Designing a minibinder against SdhE

A glutamate on one of the target's helices sits amid the site, with a lysine and an arginine nearby and a histidine and leucines farther along the chain. The target is the FAD assembly factor SdhE from Hyphomicrobium album, and the binder is an 84-residue helical minibinder. All the structures and outcomes here are computed by a model, and none is measured in an experiment.

Target sequence: MQDDLETRRRRAAYRAAHRGTKEMDIVLGRYAEARLASMSPTELAVFERLLALPDPLLNQWFTQGSVVDAGEFAGLIDGLRAHHGLSQLAAGEGFETK

Starting binder sequence: MSKEEQIEMLEELIKGGTIEEYKRVILLINLEYHEQKQKAKSKKRKRILKKILGEAARLMRNLQSSSSVRKRLARRIIKLIKQL

In silico complex, binder last:
Amino acid sequence: MQDDLETRRRRAAYRAAHRGTKEMDIVLGRYAEARLASMSPTELAVFERLLALPDPLLNQWFTQGSVVDAGEFAGLIDGLRAHHGLSQLAAGEGFETK
Amino acid sequence: MSKEEQIEMLEELIKGGTIEEYKRVILLINLEYHEQKQKAKSKKRKRILKKILGEAARLMRNLQSSSSVRKRLARRIIKLIKQL
Repeated sequence: MQDDLETRRRRAAYRAAHRGTKEMDIVLGRYAEARLASMSPTELAVFERLLALPDPLLNQWFTQGSVVDAGEFAGLIDGLRAHHGLSQLAAGEGFETK
Repeated sequence: MSKEEQIEMLEELIKGGTIEEYKRVILLINLEYHEQKQKAKSKKRKRILKKILGEAARLMRNLQSSSSVRKRLARRIIKLIKQL
């Protein structure tokens, strides 16, 4: 049986908020709360695939200054980092200059 | 997460946190205080929150520095949190 769009959104919200660590629950869950209702079906499908990835990989992307090899997820990861103010944290991997 | 819990996390790092524990706590600090900054109404509160976020970024950039540098930066973050 095919799940309708609302069922998919509700399931994605639950999975995003129940990753099992506080930091991942916040990063994914709060983003889902803010964005799921406005995601197109194509965007939702990408988000669903992101949620199937292991937390160590996602955490690497969230805290790194580069999303090399993120593939289809690069835009979504950029959005997640921007939503939480992590873009500046990740961009600070290099030296700070005056 | 309460500010007391966040201070406890930072104090545990100072006692002897690993680099991975520092990364985790920095991420949590950033997530909490970025959210509070977005909601803050007073200029004074926003200024303190901006300083906390700036020091968290500085600590992230200094994870490979000496333990004394990491502890000093963690203590600065605690001091700023207590000003909220």

At the start, the binder's second helix lies across the target's E23 and reaches R30, H84 and L86, while its third helix meets the target's L89. Every swap is in the binder, and each design is built on and compared with the running best, initially the starting sequence.

1. What happens with L to A at position 27 and E to Q at position 35? The leucine rests against the target's E23 and L86, and the glutamate forms a salt bridge with the target's R30. Result: The design ranks lower and is dropped. The model cannot place it reliably on the target. Lost hydrophobic bulk or lost charge could be responsible, and the paired swaps do not tell us which.

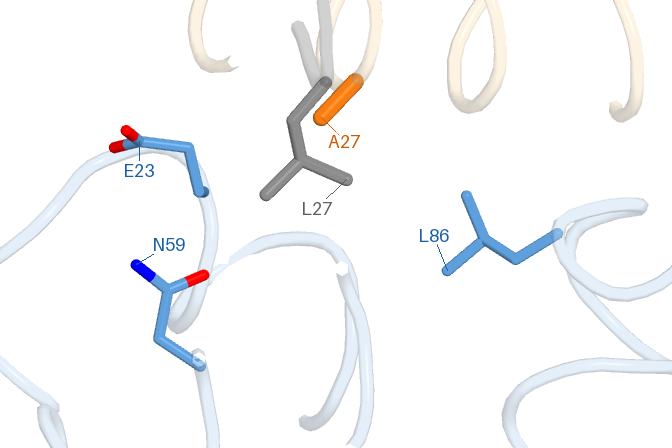
L to A at position 27 beside the target's E23, N59 and L86, with the old side chain gray, the new one orange and target residues blue. Each close-up shows one of several predicted models, with close polar atoms joined by dashes; the description keeps to bonds found in a majority of the models.

2. What about I to A at position 26 with L to F at position 27? The isoleucine touches the target's L89, and the leucine its E23 and L86. Result: The predicted effect is positive, and both swaps enter the running best. The binder shifts, A26 makes no lasting contact, and F27 reaches the target's F62 and T63 as well as E23 and L86. The binder's K23 now meets the target's T63, and its E32 pairs with the target's R30. The ring plausibly fills a largely hydrophobic patch better, though neither swap is tested alone.

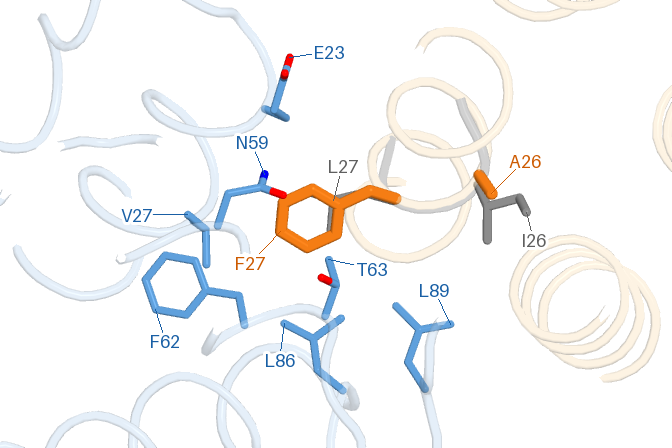
L to F at position 27 and I to A at position 26, with target residues including E23, F62, T63, L86 and L89.

3. How does H to S at position 34 fare? The histidine lies against the target's H84 and G85. Result: Predicted binding is much weaker, so the histidine stays. No dependable arrangement of the complex emerges. Serine is probably too short to cover the spot where the target's helix gives way to a loop.

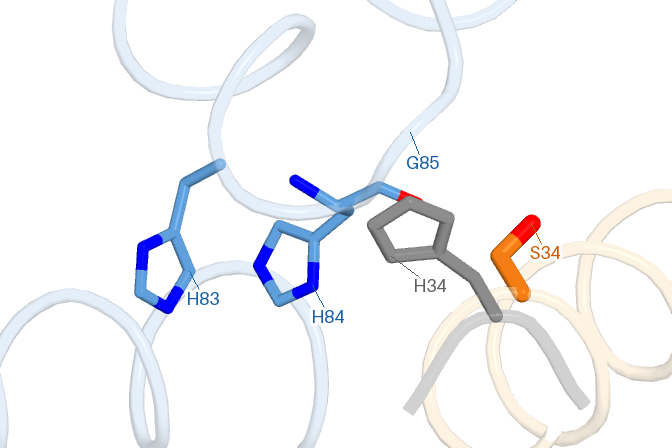
H to S at position 34 near the target's H83, H84 and G85.

4. What follows from E to D at position 35? The glutamate lies along the target's R30 and forms a salt bridge with it. Result: The rank is about the same, and the swap is not kept. Aspartate preserves both the contact and the salt bridge, perhaps because the long, flexible arginine can meet an acid of either length.

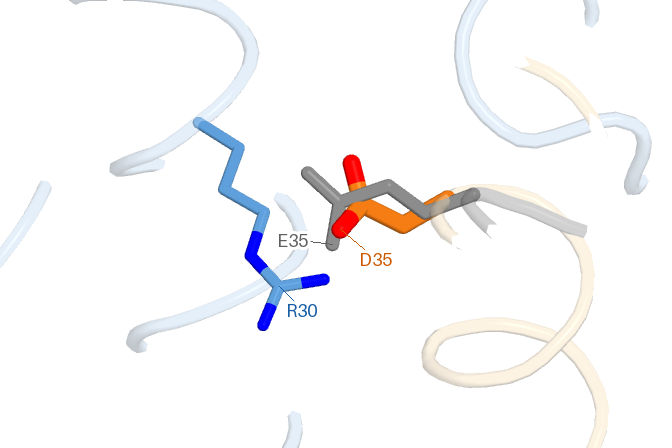
E to D at position 35 beside the target's R30.

5. What does Y to V at position 33 do? This tyrosine, in the second helix, has no regular contact with the target. Result: The design ranks higher and becomes the running best. Valine also stays clear of the target, although the binder's R58 now touches the target's E96. Any benefit appears indirect, and the contacts offer no firm explanation.

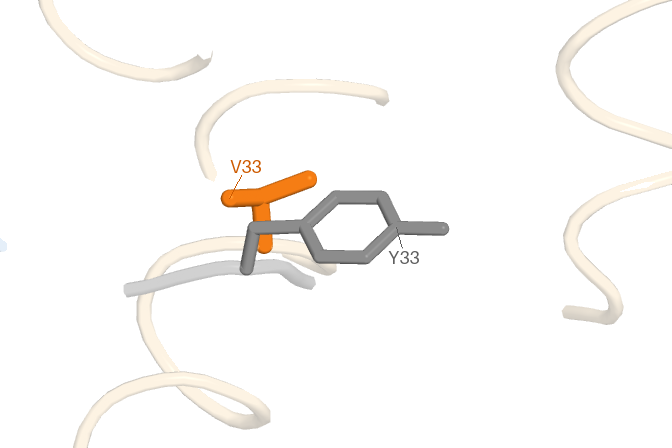
Y to V at position 33, with no target residue close enough to be drawn.

6. How about S to R at position 65? The serine sits in a binder loop and does not engage the target. Result: The predicted effect is neutral, and serine remains. The arginine grazes the target's T97 and K98, while the binder's R58 leaves the target's E96. Such a glancing contact near the end of the target chain seems to add little.

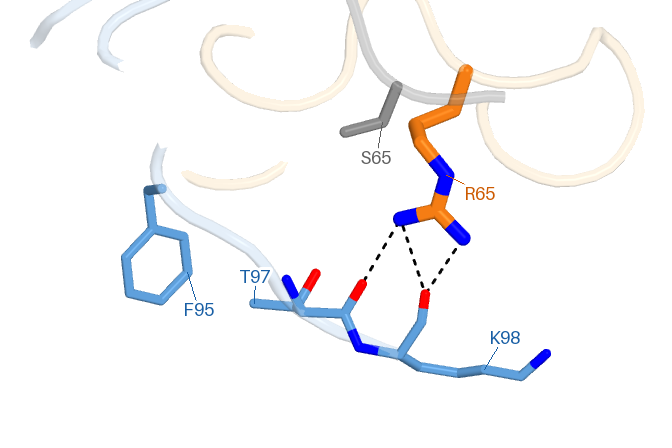
S to R at position 65 near the target's F95, T97 and K98.

7. What comes of N to L at position 62? The asparagine, in the third helix, hydrogen-bonds to the backbone of the target's E96. Result: Predicted binding is essentially unchanged, and the running best stands. Leucine leans on E96 instead, the binder's M60 gains a backbone hydrogen bond with the target's G92, and the binder's R58 loses its contact. These small gains and losses may cancel.

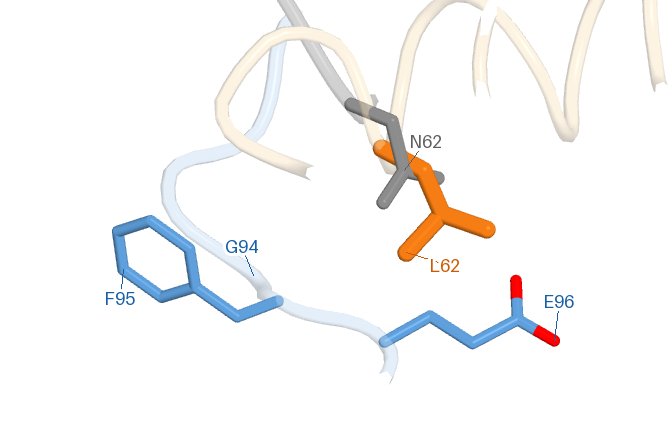
N to L at position 62 beside the target's G94, F95 and E96.

8. What is the effect of F to S at position 27? The ring nestles among the target's E23, V27, F62, T63 and L86. Result: The design ranks far lower and is set aside. The model finds no convincing placement for it. A small polar side chain presumably leaves uncovered the hydrophobic surface that the ring buries.

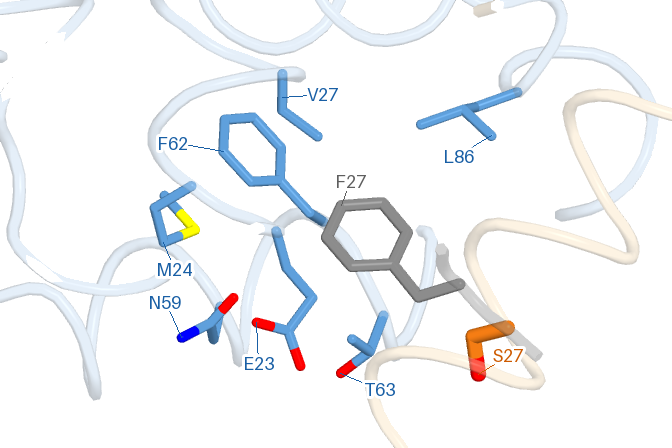
F to S at position 27 among target residues including E23, V27, F62, T63 and L86.

9. What if K to D at position 23, R to A at position 24, R to E at position 61 and R to Q at position 72 come together? The lysine touches and hydrogen-bonds to the target's T63. The binder's R24 and R61 form salt bridges with the target's E23 and E96, respectively, and its R72 brushes the target's T97. Result: The predicted effect is strongly negative, and none is retained. The binder's position becomes uncertain. Stripping positive charge and adding acids likely suits the target's glutamates poorly, but no single swap can be blamed.

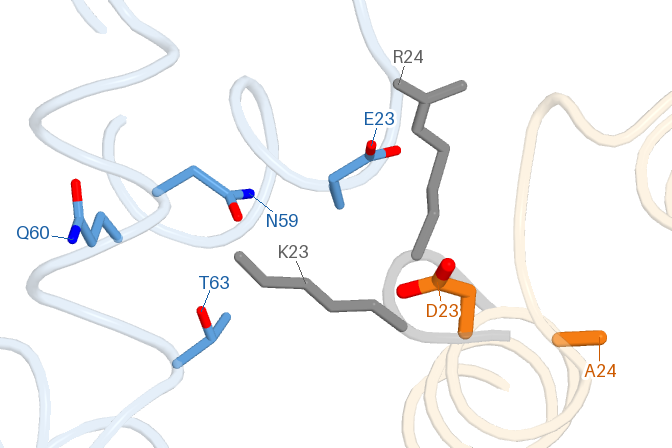
K to D at position 23 and R to A at position 24, laid onto the earlier design's pose near the target's E23, N59, Q60 and T63.

10. How does K to E at position 23 fare by itself? The lysine lies against the target's T63 and hydrogen-bonds to it. Result: Predicted binding is weaker, so lysine stays. The new glutamate keeps a hydrogen bond to T63 but no longer rests against it, and the binder's R58 loses the target's E96. The hydrogen bond alone seems insufficient, and the lysine's long chain or positive charge may matter too.

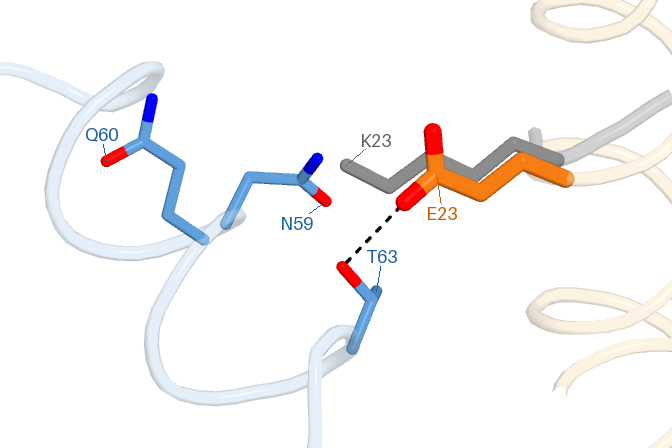
K to E at position 23 near the target's N59, Q60 and T63.

11. What happens with N to H at position 30? The asparagine only skims the target's H84, G85, L86 and L89. Result: This design ranks higher and takes over as the running best. The binder shifts, and the histidine hydrogen-bonds to the backbone of the target's H84 and G85 while resting on L86. The binder's R58 lets go of the target's E96. Histidine probably suits this spot because it offers both polar atoms for exposed backbone and a flat face for a leucine.

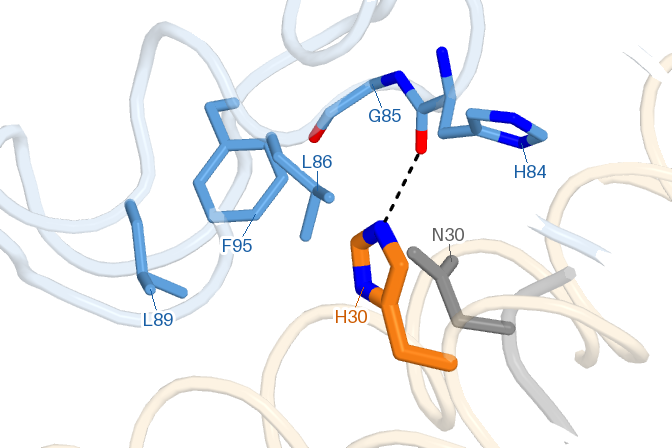
N to H at position 30 with the target's H84, G85, L86, L89 and F95.

12. What about K to R at position 15? The lysine, in the first helix, makes no sustained contact with the target. Result: The predicted effect is positive, and arginine is carried forward. It makes no such contact either. Elsewhere, the binder's H30 and A57 settle against the target's L89, and its H34 loses a hydrogen bond to the backbone of the target's H83. How this conservative swap brings that about is unclear.

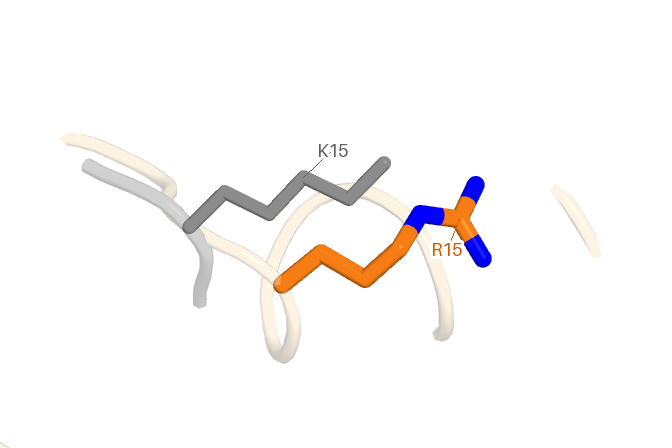
K to R at position 15, with no target residue near enough to be drawn.

13. What does L to G at position 53 do? The leucine, in the third helix, lightly touches the target's Q88. Result: Predicted binding is far weaker, and leucine is retained. Glycine makes no contact. The binder's R24 loses its salt bridge with the target's E23, and its H30 loses the backbone bonds to the target's H84 and G85, although its H34 regains the bond to H83. Glycine may loosen the helix and the binder's core, unsettling contacts some distance away.

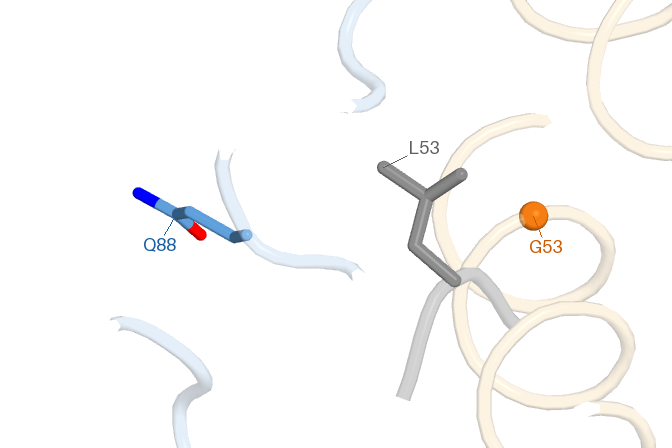
L to G at position 53 near the target's Q88.

14. How does F to G at position 27 compare? The ring here touches the target's E23, F62, T63, L86 and L89. Result: The design ranks much lower, so phenylalanine remains. The model cannot settle on a bound arrangement. As with serine, the patch probably goes unfilled, and glycine may also weaken the helix.

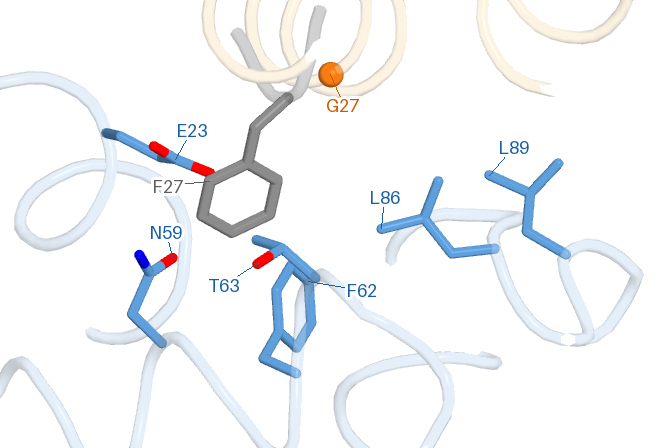
F to G at position 27 among the target's E23, N59, F62, T63, L86 and L89.

15. What follows from R to H at position 24 with E to Q at position 35? The arginine lies against the target's E23 and the glutamate against the target's R30, each forming a salt bridge. Result: The predicted effect is large and negative, and both swaps are discarded. Each new residue still touches its partner, but with a hydrogen bond replacing the salt bridge. The binder's H30 and A57 also lose the target's L89. Charge pairing seems to matter, though the cost cannot be divided between the swaps.

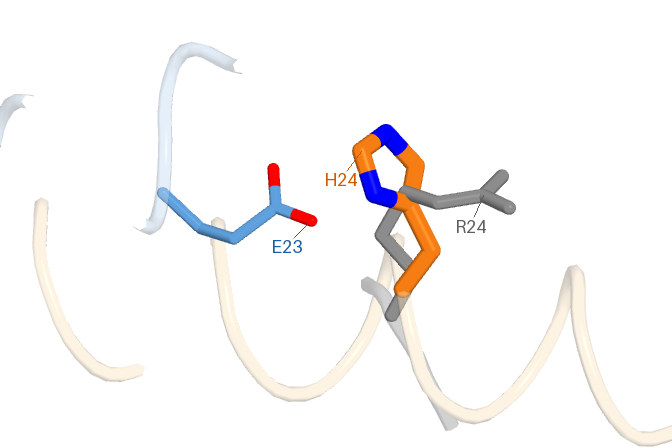
R to H at position 24 beside the target's E23.

16. What comes of G to A at position 17, Q to E at position 36, A to L at position 56 and K to R at position 82? The alanine brushes the target's L89, and the others have no persistent target contact. Result: Predicted binding is stronger, and all four swaps join the running best. L56 still only brushes L89, the other new residues stay off the target, and the binder's A57 loses its contact with L89. The contacts do not explain the gain. A steadier binder fold is possible, but no one swap can be credited.

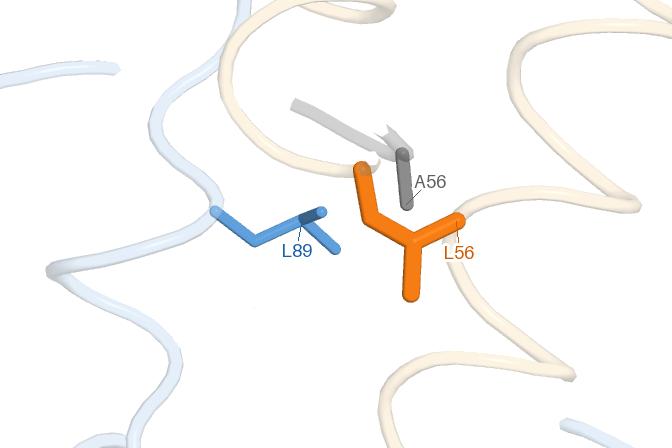
A to L at position 56 near the target's L89.

17. What is the effect of Q to A at position 6? The glutamine sits in the first helix, without consistent target contact. Result: The rank hardly moves, and the swap is left out. Alanine is equally uninvolved, which fits a position outside the interface.

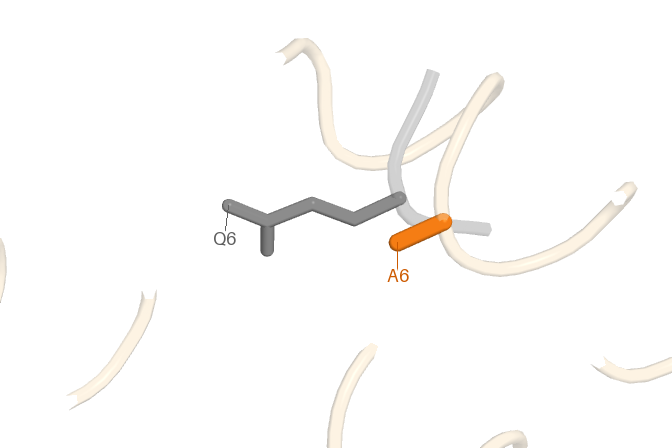
Q to A at position 6, with no target residue within drawing range.

18. What happens with K to H at position 23, F to N at position 27, L to H at position 31 and A to G at position 57? The lysine now forms a salt bridge with the target's E93, and the phenylalanine touches the target's E23, V27, F62, T63, L86 and L89. The leucine meets the target's E23, I26, V27 and H84, and the alanine its Q88. Result: The design ranks far lower and is not adopted. Its placement on the target is unreliable. Making the hydrophobic centre polar is a likely cause, in keeping with the serine result at position 27, but these swaps are not separated.

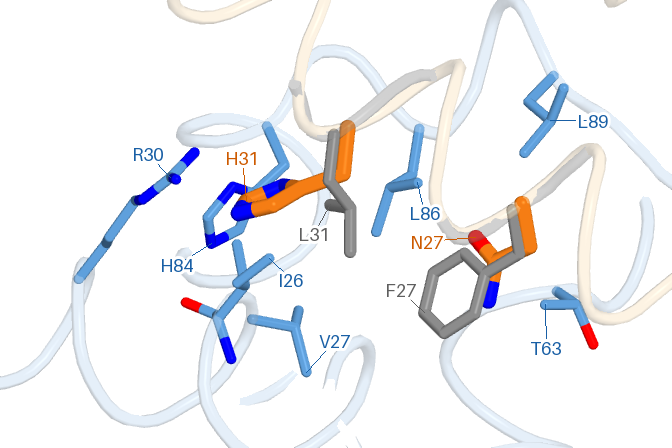
F to N at position 27 and L to H at position 31, laid onto the earlier design's pose among target residues including I26, V27, H84, L86 and L89.

The overall best is design 16, which also carries the swaps from designs 2, 5, 11 and 12. It ranks far higher than the start, and the model is confident about its interface.

Final binder sequence: MSKEEQIEMLEELIRGATIEEYKRVAFLIHLEVHEEKQKAKSKKRKRILKKILGELARLMRNLQSSSSVRKRLARRIIKLIRQL

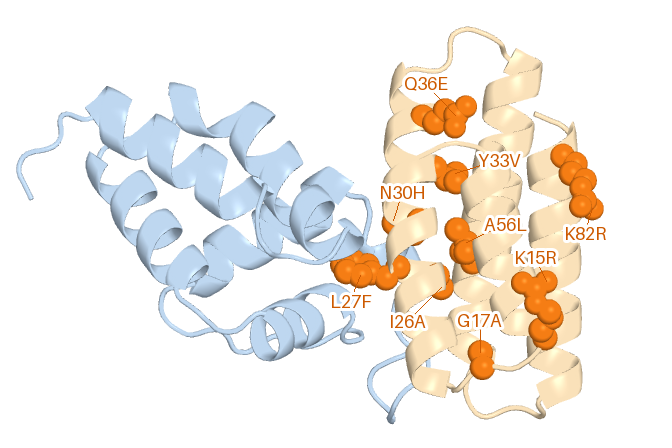
The whole final complex, with the target pale blue, the binder pale orange and side chains that differ from the start as orange spheres.

What, then, does this target want? The predictions favor a binder whose second helix carries most of the interface. Position 27 calls for a large hydrophobic side chain, here phenylalanine, against the target's V27, F62, L86 and L89. Beside it, the binder's L28 covers the target's K22 and E23, and its L31 reaches the target's I26, V27 and H84, although neither leucine is varied alone. Histidines at positions 30 and 34 suit the target's H83 to G85 stretch, offering backbone hydrogen bonds and ring contacts. From the third helix, A57 and M60 meet the target's Q88 and L89.

Around this centre, the predictions favor complementary charges: lysine at position 23 for the target's E93, arginine at position 24 for its E23, and acids at positions 32 and 35 near its R30. In the final design E32 makes that salt bridge while E35 lies alongside, and aspartate is tolerated at position 35 where tested. The predictions disfavor serine or glycine at position 27, serine at position 34, an acid at position 23, glycine at position 53, and neutralizing positions 24 and 35 together.